The target is a DUF3560 domain-containing protein from an unclassified Deinococcus.

Target sequence: NMRKAVEEDKLADYWRGRALGAERRARQKSDPGVVRRRIGRLQEQLRVHERTLAQAPDNRYAQRWHEHLTLRIAFEEGRLASLNPEPFAPLTAYQKGDVVVHKRYGKCQVISVGRVNLKIRQLEGPTRGWEWAAPPHEVKPWTEPQPQPE

Starting minibinder: SKEEYQDLAFKLLDYMIASDLDDDERDVLEELAFEIGEILGDPRQKIKDAIAVLEAQGNPAADEIIARLKRALS

Predicted complex (target, then binder):
């Protein structure tokens, strides 16, 4: 009797939680900022265990975490692509001196290429000369105007 | 002990793989498992948050995990 009542309470709580999760998922479904922040957190955690494995490659705890985080990051990167289908160039496509177009601030020059971000300087507008670190999804390679296919 | 905490982190990872979790539930449990295994700071609030997620989920497979987490708070 007590076991049955506990099982029924857990089933009711389970379905309530799924309903709340479904509503939350619907609200968060098209928010690439949430997904990007999650990926950043996961990558930071992955680096912790990569350092452990560099020192002790046979550490089973770190191996397990590395496997989990690698798969989770791949999943979230796929979700991000589906939410923001417009492609962007990887960091390896840029070098110091390149001109890029920032989605908000227009033409900028690449000052340096980091592991995660580009350091860029605004070339035009009221804040010309301002420098900051921008992720690669916020910029495009700048090219001189070209004829567009019809 | 460190081994005991790492075992609990593994059980949380096993549960997350076997369960149909939403994003918030997964984030809460994942962060707790990470914190427990790293022994970084005071995990009490994360433990409370994880218990709330697991109890709301209501899956009997989590009963041992919940009991161990509650014991850790005492």
């Amino acid at each position: 009797n007590m076991r049955k009542a506990v099982e029924e309470d857990k089933l009711a709580d389970y379905w309530r939680g799924r309903a709340l999760g479904a509503e939350r998922r619907a609200r968060q479904k098209s928010d690439p900022g949430v997904v990007r922040r999650r990926i950043g957190r996961l990558q930071e955690q992955l680096r912790v265990h990569e350092r452990t494995l560099a020192q002790a490659p046979d550490n089973r705890y770190a191996q397990r975490w590395h496997e989990h985080l690698t798969l989770r990051i791949a999943f979230e990167e796929g979700r991000l692509a589906s939410l923001n289908p417009e492609p962007f160039a990887p960091l390896t496509a840029y070098q110091k001196g390149d001109v890029v177009v920032h989605k908000r601030y227009g033409k900028c020059q690449v000052i340096s290429v980091g592991r995660v971000n580009l350091k860029i300087r605004q070339l035009e507008g009221p804040t010309r000369g301002w420098e900051w670190a921008a992720p690669p999804h916020e910029v495009k390679p700048w090219t001189e105007p070209q004829p567009q296919p019809e | 002990s460190k081994e005991e905490y790492q075992d609990l982190a593994f059980k949380l990872l096993d549960y997350m793989i076997a369960s149909d979790l939403d994003d918030d539930e997964r984030d809460v449990l994942e962060e707790l498992a990470f914190e427990i295994g790293e022994i970084l700071g005071d995990p009490r609030q994360k433990i409370k948050d994880a218990i709330a997620v697991l109890e709301a989920q209501g899956n009997p497979a989590a009963d041992e995990i919940i009991a161990r987490l509650k014991r850790a708070l005492s």

The structures and binding effects here are model predictions, and experiments might show otherwise.

Problem: The starting design is the first incumbent, and has no reliable placement on the target from which to read contacts. Do the binder mutations F34W (helix 2) and Q57N (helix 3) compromise binding?

Solution: Yes, predicted binding is weaker. The mutant cannot be placed reliably either, so contacts offer no explanation.

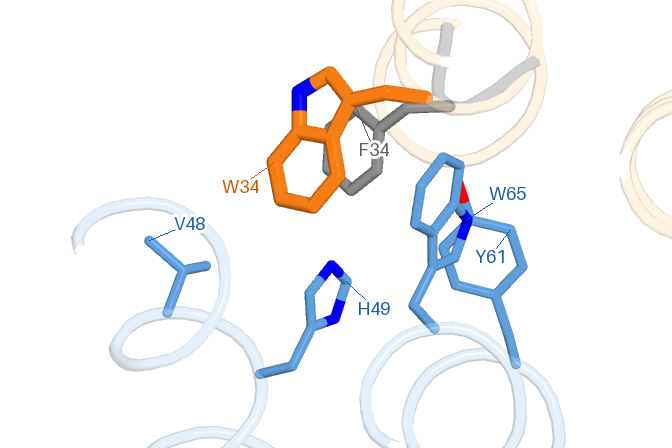
F34W with target V48, H49, Y61 and W65, showing the old side chain in gray, the new in orange and target residues in blue. Throughout, dashed lines are the polar contacts of just the one model drawn; the text follows the consensus of the predictions, so the two can differ.

Problem: E31K (helix 2) and E55Q (helix 3) replace glutamates whose contacts are likewise unknown. Which binds more strongly, mutant or incumbent?

Solution: The mutant is predicted to be far stronger and becomes the incumbent. It settles on the target, although K31 only grazes target R41 and Q45, and Q55 has no consistent partner. These contacts do not explain the gain, and neither mutation can be credited alone.

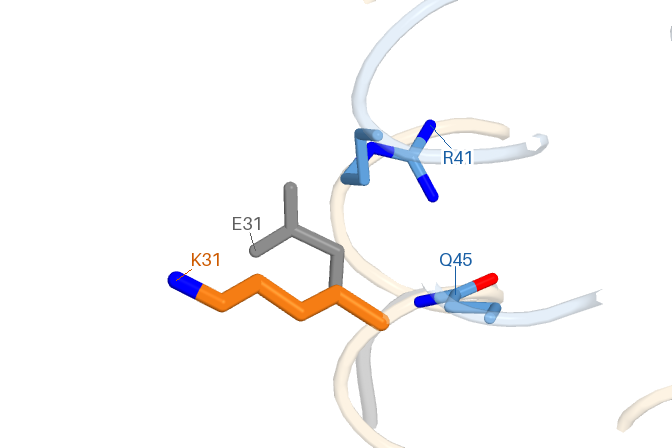
E31K with target R41 and Q45.

Problem: Binder D14 forms a salt bridge with target R64, while E30 bridges to target R41 and R72 and hydrogen-bonds to target H68. L21 brushes target R18, and E38 skims target V48, H49 and Y61. Briefly, what do D14F, L21M, E30R and E38M do to binding?

Solution: They severely impair predicted binding, leaving no dependable placement. Removing acidic partners of the target's arginines, and adding a repelling arginine, probably contributes.

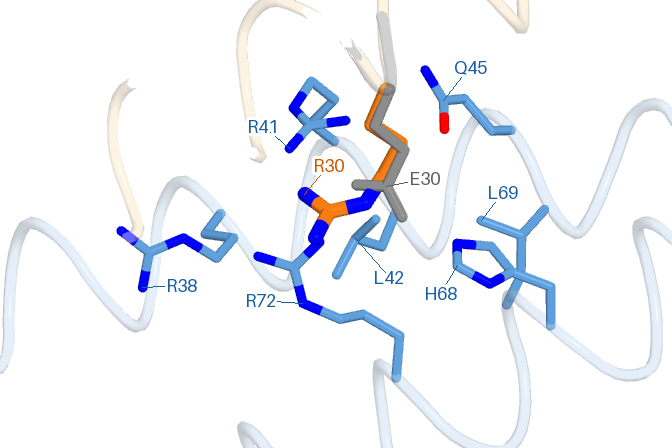
E30R overlaid on the incumbent's pose, with target residues including R41, H68 and R72.

Problem: Binder L13 rests against target W65 and H68, D24 grazes target Q28, and D14 and E30 pair with target arginines. Do L13K, D14Q, D24G and E30R compromise binding?

Solution: Yes, greatly, according to the prediction. No convincing complex emerges, plausibly because salt bridges disappear while a charged lysine replaces leucine against aromatic rings.

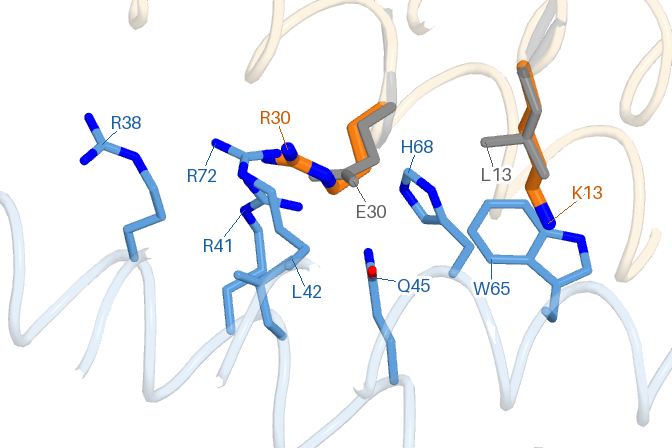
E30R and L13K overlaid on the incumbent's pose, with target R41, W65, H68 and R72 among the residues drawn.

Problem: Binder I17, in helix 1, lightly touches target R64 and H68. Rank I17L against the incumbent: which binds more strongly?

Solution: The incumbent, by a wide predicted margin. L17 packs against target H68 and L71, and binder E30 and E38 gain contacts, but D27 loses its packing with target R38, as does F34 with target Q45. Moving the side chain's branch may improve local packing at the expense of how helix 2 sits.

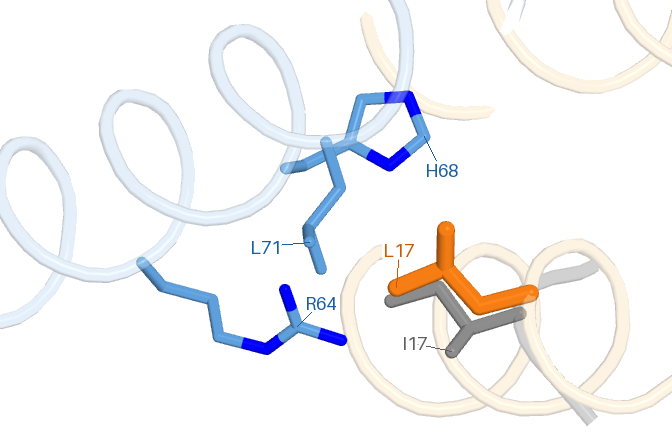
I17L with target R64, H68 and L71.

Problem: Binder L13 lies against target W65 and H68, D20 brushes target R18, D24 brushes target Q28, and N59 has no regular partner. In short, how do L13G, D20E, D24L and N59Y affect binding?

Solution: Modelled binding falls sharply. G13 only skims target R64 and W65, the other new residues make no lasting contact, and binder F34 leaves target W65. Glycine may both empty a hydrophobic contact and loosen helix 1, though its effect is not isolated.

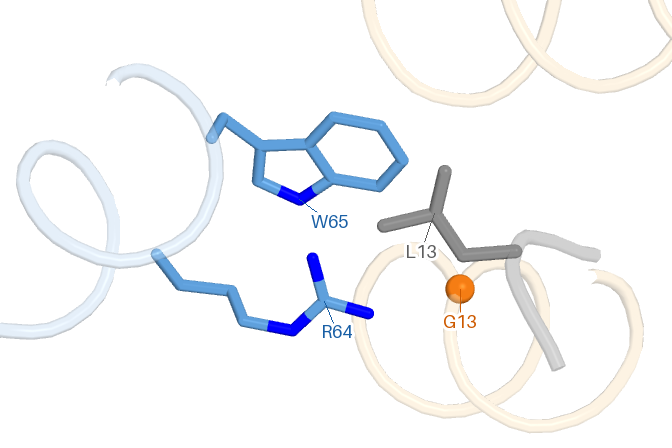
L13G with target R64 and W65.

Problem: Binder D27, in helix 2, lies against target R38 and forms salt bridges with target R38, R41 and R72. Does D27P compromise binding?

Solution: Yes, the predicted loss is large, and the binder's placement becomes uncertain. Proline removes the charge facing the arginine cluster and cannot donate a helical backbone hydrogen bond. Either could be responsible.

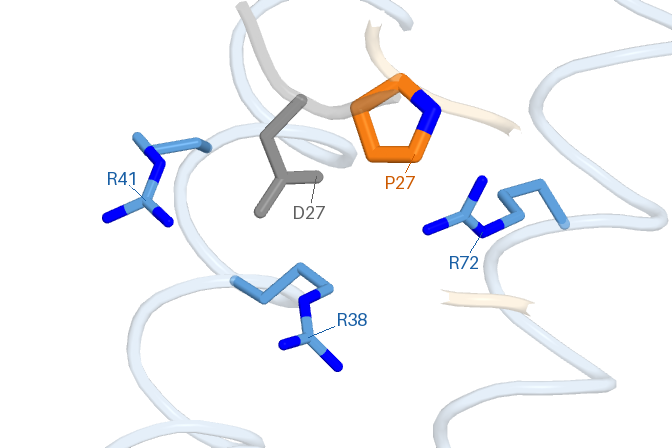
D27P with target R38, R41 and R72.

Problem: L13A shortens the binder leucine lying against target W65 and H68, and E30R reverses the charge facing target R41 and R72. Is mutant or incumbent the stronger binder?

Solution: The incumbent is computed to be far stronger. The mutant has no trustworthy pose, which could reflect reduced hydrophobic packing, repulsion between arginines, or both.

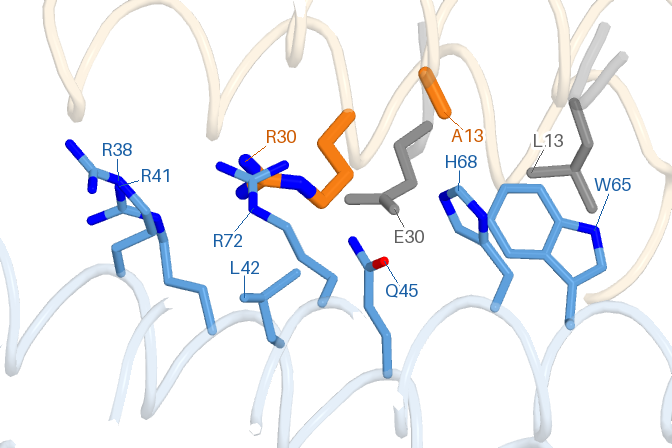
E30R and L13A with target residues including R41, W65, H68 and R72.

Problem: Binder F10, in helix 1, sits against target Y61 and R64. Briefly, what does F10L do to binding?

Solution: It improves predicted binding, and this mutant becomes the incumbent. L10 keeps the same partners, so the contacts alone do not explain why. A smaller, still hydrophobic side chain may fit more comfortably.

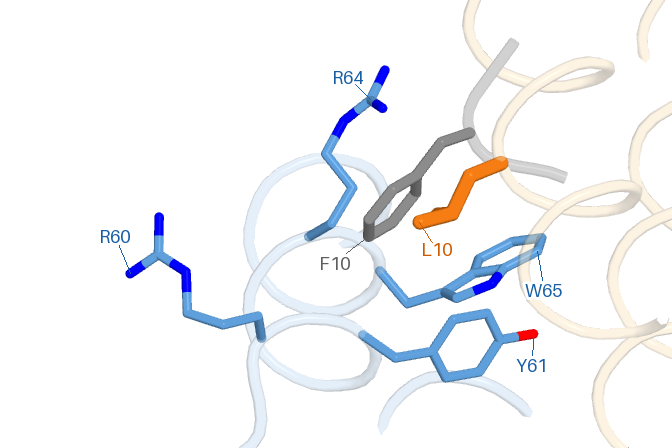
F10L with target R60, Y61, R64 and W65.

Problem: Binder A9 touches target Y61, while the loop residue D22 forms a salt bridge with target R24 and leans on target R25. Do A9S and D22T compromise binding?

Solution: No, the mutant roughly matches the incumbent in the prediction, and is not carried forward. S9 stays against target Y61 and hydrogen-bonds to target W65, and E38 gains a hydrogen bond to target Y61. T22 disengages, and binder D24 loses its bridge to target R24. Gains and losses may cancel, or may all be minor.

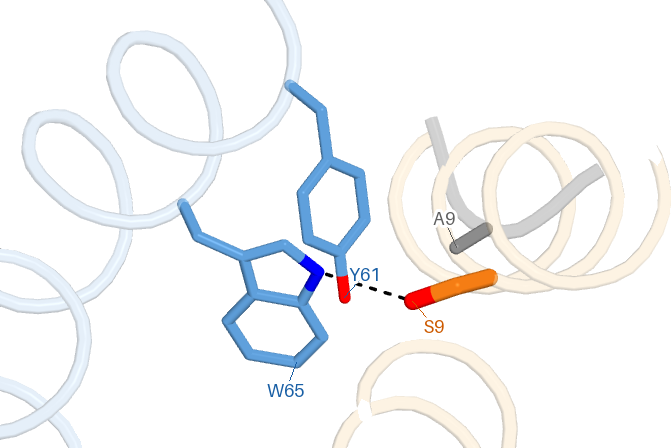
A9S with target Y61 and W65.

Problem: Binder K31 grazes target R41 and Q45, and E38 skims target V48, H49 and Y61. Rank K31R with E38Y against the incumbent: which is stronger?

Solution: The incumbent is expected to bind much more strongly. Y38 packs against target H49 and Y61 and hydrogen-bonds to that histidine, but R31 sits near the positive target R41, and binder D22, D24 and E25 lose contacts. Repulsion or added bulk may unseat the start of helix 2.

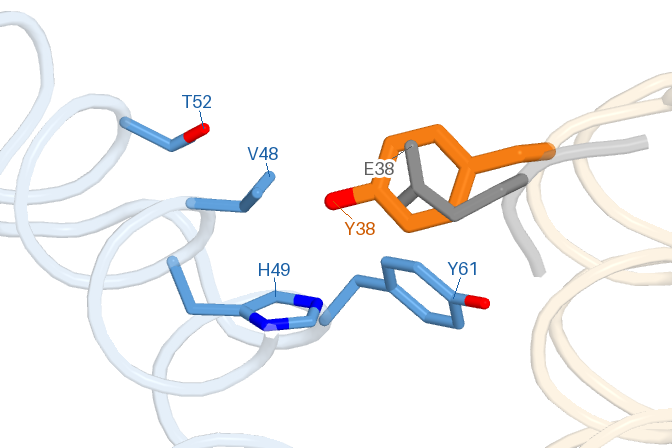
E38Y with target V48, H49, T52 and Y61.

Problem: Binder A9 meets target Y61 from within helix 1. In brief, how does A9P affect binding?

Solution: It greatly weakens modelled binding. The binder shifts, P9 scarcely reaches target Y61, and binder Q6, D23 and D24 lose contacts. Proline probably distorts the helix in a way that alanine and serine do not.

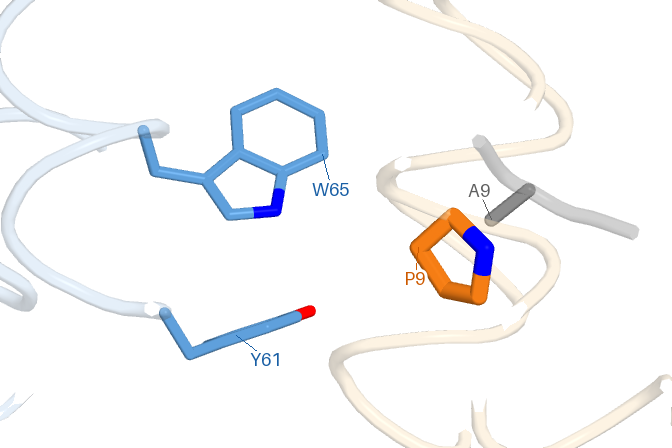
A9P with target Y61 and W65.

Problem: Binder A9 and A33 sit against target Y61 and W65 respectively, E25 bridges to target R18, and E38 brushes target V48, H49 and Y61. Do A9W, E25G, A33S and E38V compromise binding?

Solution: Yes, predicted binding is far poorer, with no reliable pose. Tryptophan may crowd a space suited to small residues, but the lost salt bridge and the less helix-friendly residues in helix 2 could also matter.

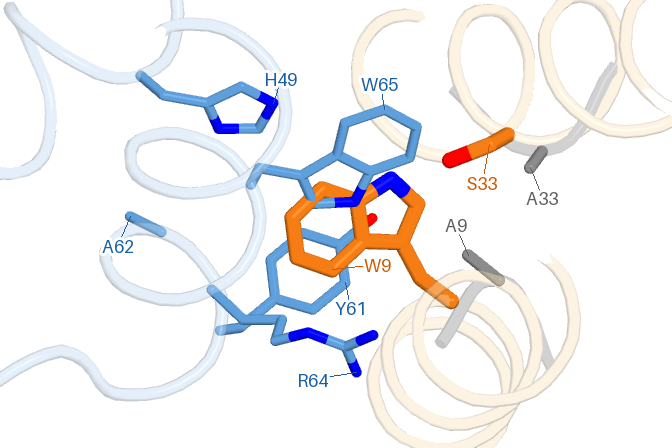
A9W and A33S overlaid on the incumbent's pose, with target residues including Y61 and W65.

Problem: Binder S19 and S74 have no consistent partners, D22 engages target R24 and R25, and K31 grazes target R41 and Q45. Which binds more strongly, the incumbent or a mutant with S19A, D22T, K31Q and S74Q?

Solution: The mutant is predicted to be stronger and takes over as incumbent. Q31 hydrogen-bonds to target Q45, while A19, T22 and Q74 make no lasting contact. The binder repositions, bringing M16 onto target H68 and I17 onto target Y14. Binder D23 leaves target R38 and the like-charged target E76 and pairs with target R18, while D24 loses its bridge to target R24. The neutral amide and the new seating may both help, but no mutation is isolated.

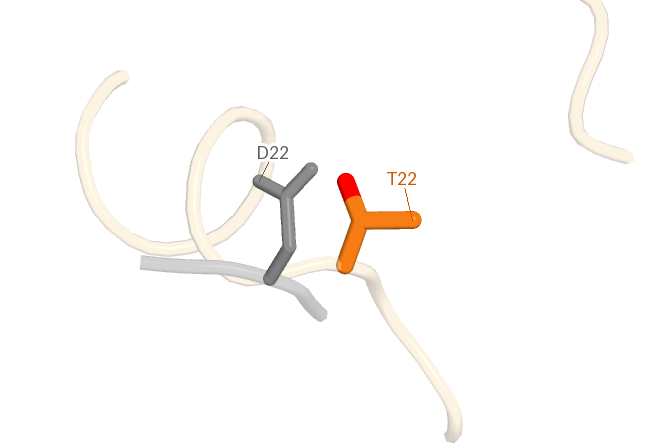
D22T, with the old binder overlaid on the new pose and no target residue near enough to draw.

Problem: Binder D14 pairs with target R64, and D27 with target R38, R41 and R72. Briefly, what do D14N and D27G do to binding?

Solution: Computed binding drops steeply, and no clear placement remains. As with D27P, lost negative charge is a likely cause, although glycine may also destabilize helix 2.

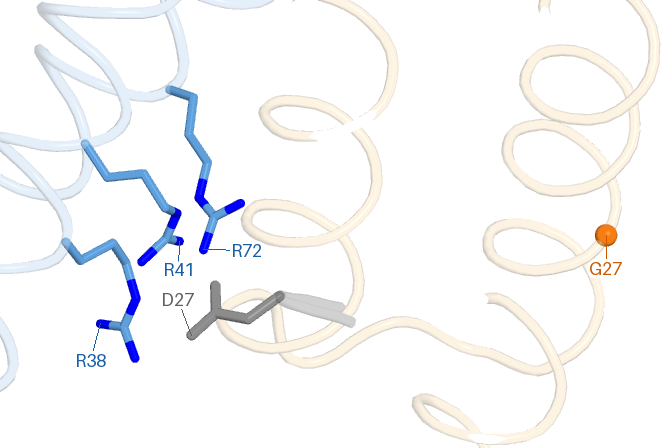
D27G overlaid on the incumbent's pose, with target R38, R41 and R72.

Problem: Binder I17 meets target Y14 through packing and a backbone hydrogen bond, and D23 bridges to target R18 and R79. E30 engages target H68 and R72, and A33 touches target W65. Do I17F, D23Q, E30D and A33H compromise binding?

Solution: Yes, heavily, in the prediction. The mutant cannot be positioned with confidence. Rings at 17 and 33 may crowd the interface, while Q23 lacks the charge and D30 perhaps the reach to hold the target's arginines.

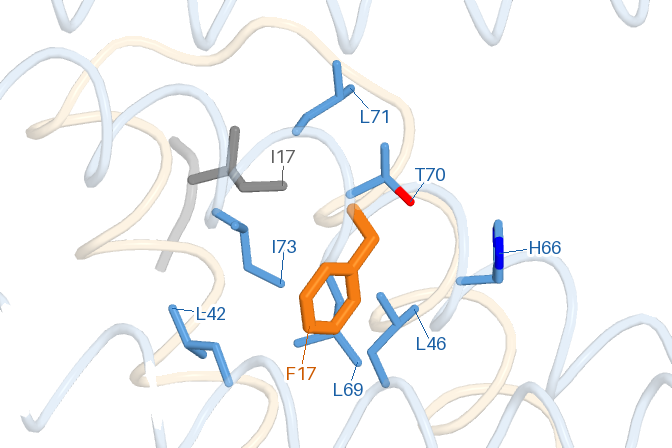
I17F overlaid on the incumbent's pose, with target residues including L69, T70, L71 and I73.

Problem: Binder L10 rests on target Y61 and R64, and M16 on target W15 and H68. Q31 and E38 hydrogen-bond to target Q45 and H49 respectively. Rank the mutant with L10D, M16Q, Q31E and E38Q against the incumbent: which is stronger?

Solution: The incumbent has the stronger predicted binding. D10 stays against target Y61 and adds a salt bridge and backbone hydrogen bond with target R64, plus a hydrogen bond to target W65. E31 still bonds to target Q45, and Q38 lies against target V48. However, Q16 only grazes target H68, F34 leaves target W65, and binder D23 and R26 approach like charges. The new polar contacts probably fail to offset lost hydrophobic packing and added repulsion.

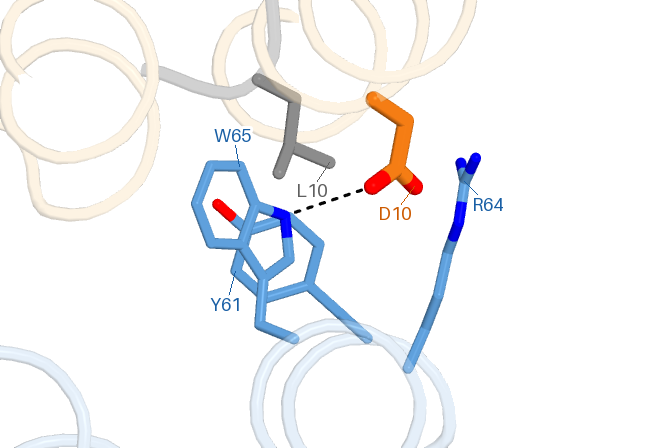
L10D with target Y61, R64 and W65.

The best design overall carries F10L, S19A, D22T, E31Q (by way of lysine), E55Q and S74Q. It has a confidently modelled interface and is predicted to bind far better than the start.

Final sequence: SKEEYQDLALKLLDYMIAADLTDDERDVLEQLAFEIGEILGDPRQKIKDAIAVLQAQGNPAADEIIARLKRALQ

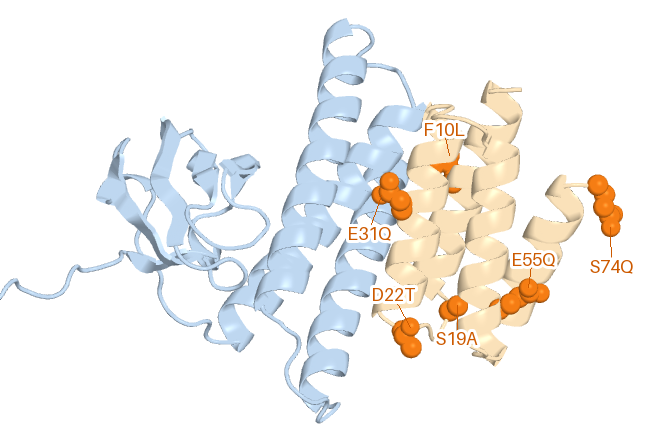
The final complex, with the target in pale blue, the binder in pale orange and side chains that differ from the start as orange spheres.

The predictions favor a binder that meets this target's arginines with acidic side chains: D14 for target R64, D23 for target R18 and R79, D27 for target R38, R41 and R72, and E30 for target R72. Beside target Q45, the best design uses a neutral hydrogen-bonding residue, Q31.

They also favor closely fitted hydrophobic residues against target Y61, W65 and H68: small ones at binder positions 9 and 33, and leucines at 10 and 13. Binder M16 and I17 extend this packing to target W15 and Y14, and F34 covers target Q45, V48, H49 and W65. Single mutations support leucine over phenylalanine at 10 and isoleucine over leucine at 17, while most other preferences are inferred from combined changes.

The predictions argue against proline at 9 or 27, and less directly against glycine in the contacting helices, arginine at 30 or 31, and bulky rings in place of the interface alanines. A new contact is best judged alongside whatever it displaces elsewhere.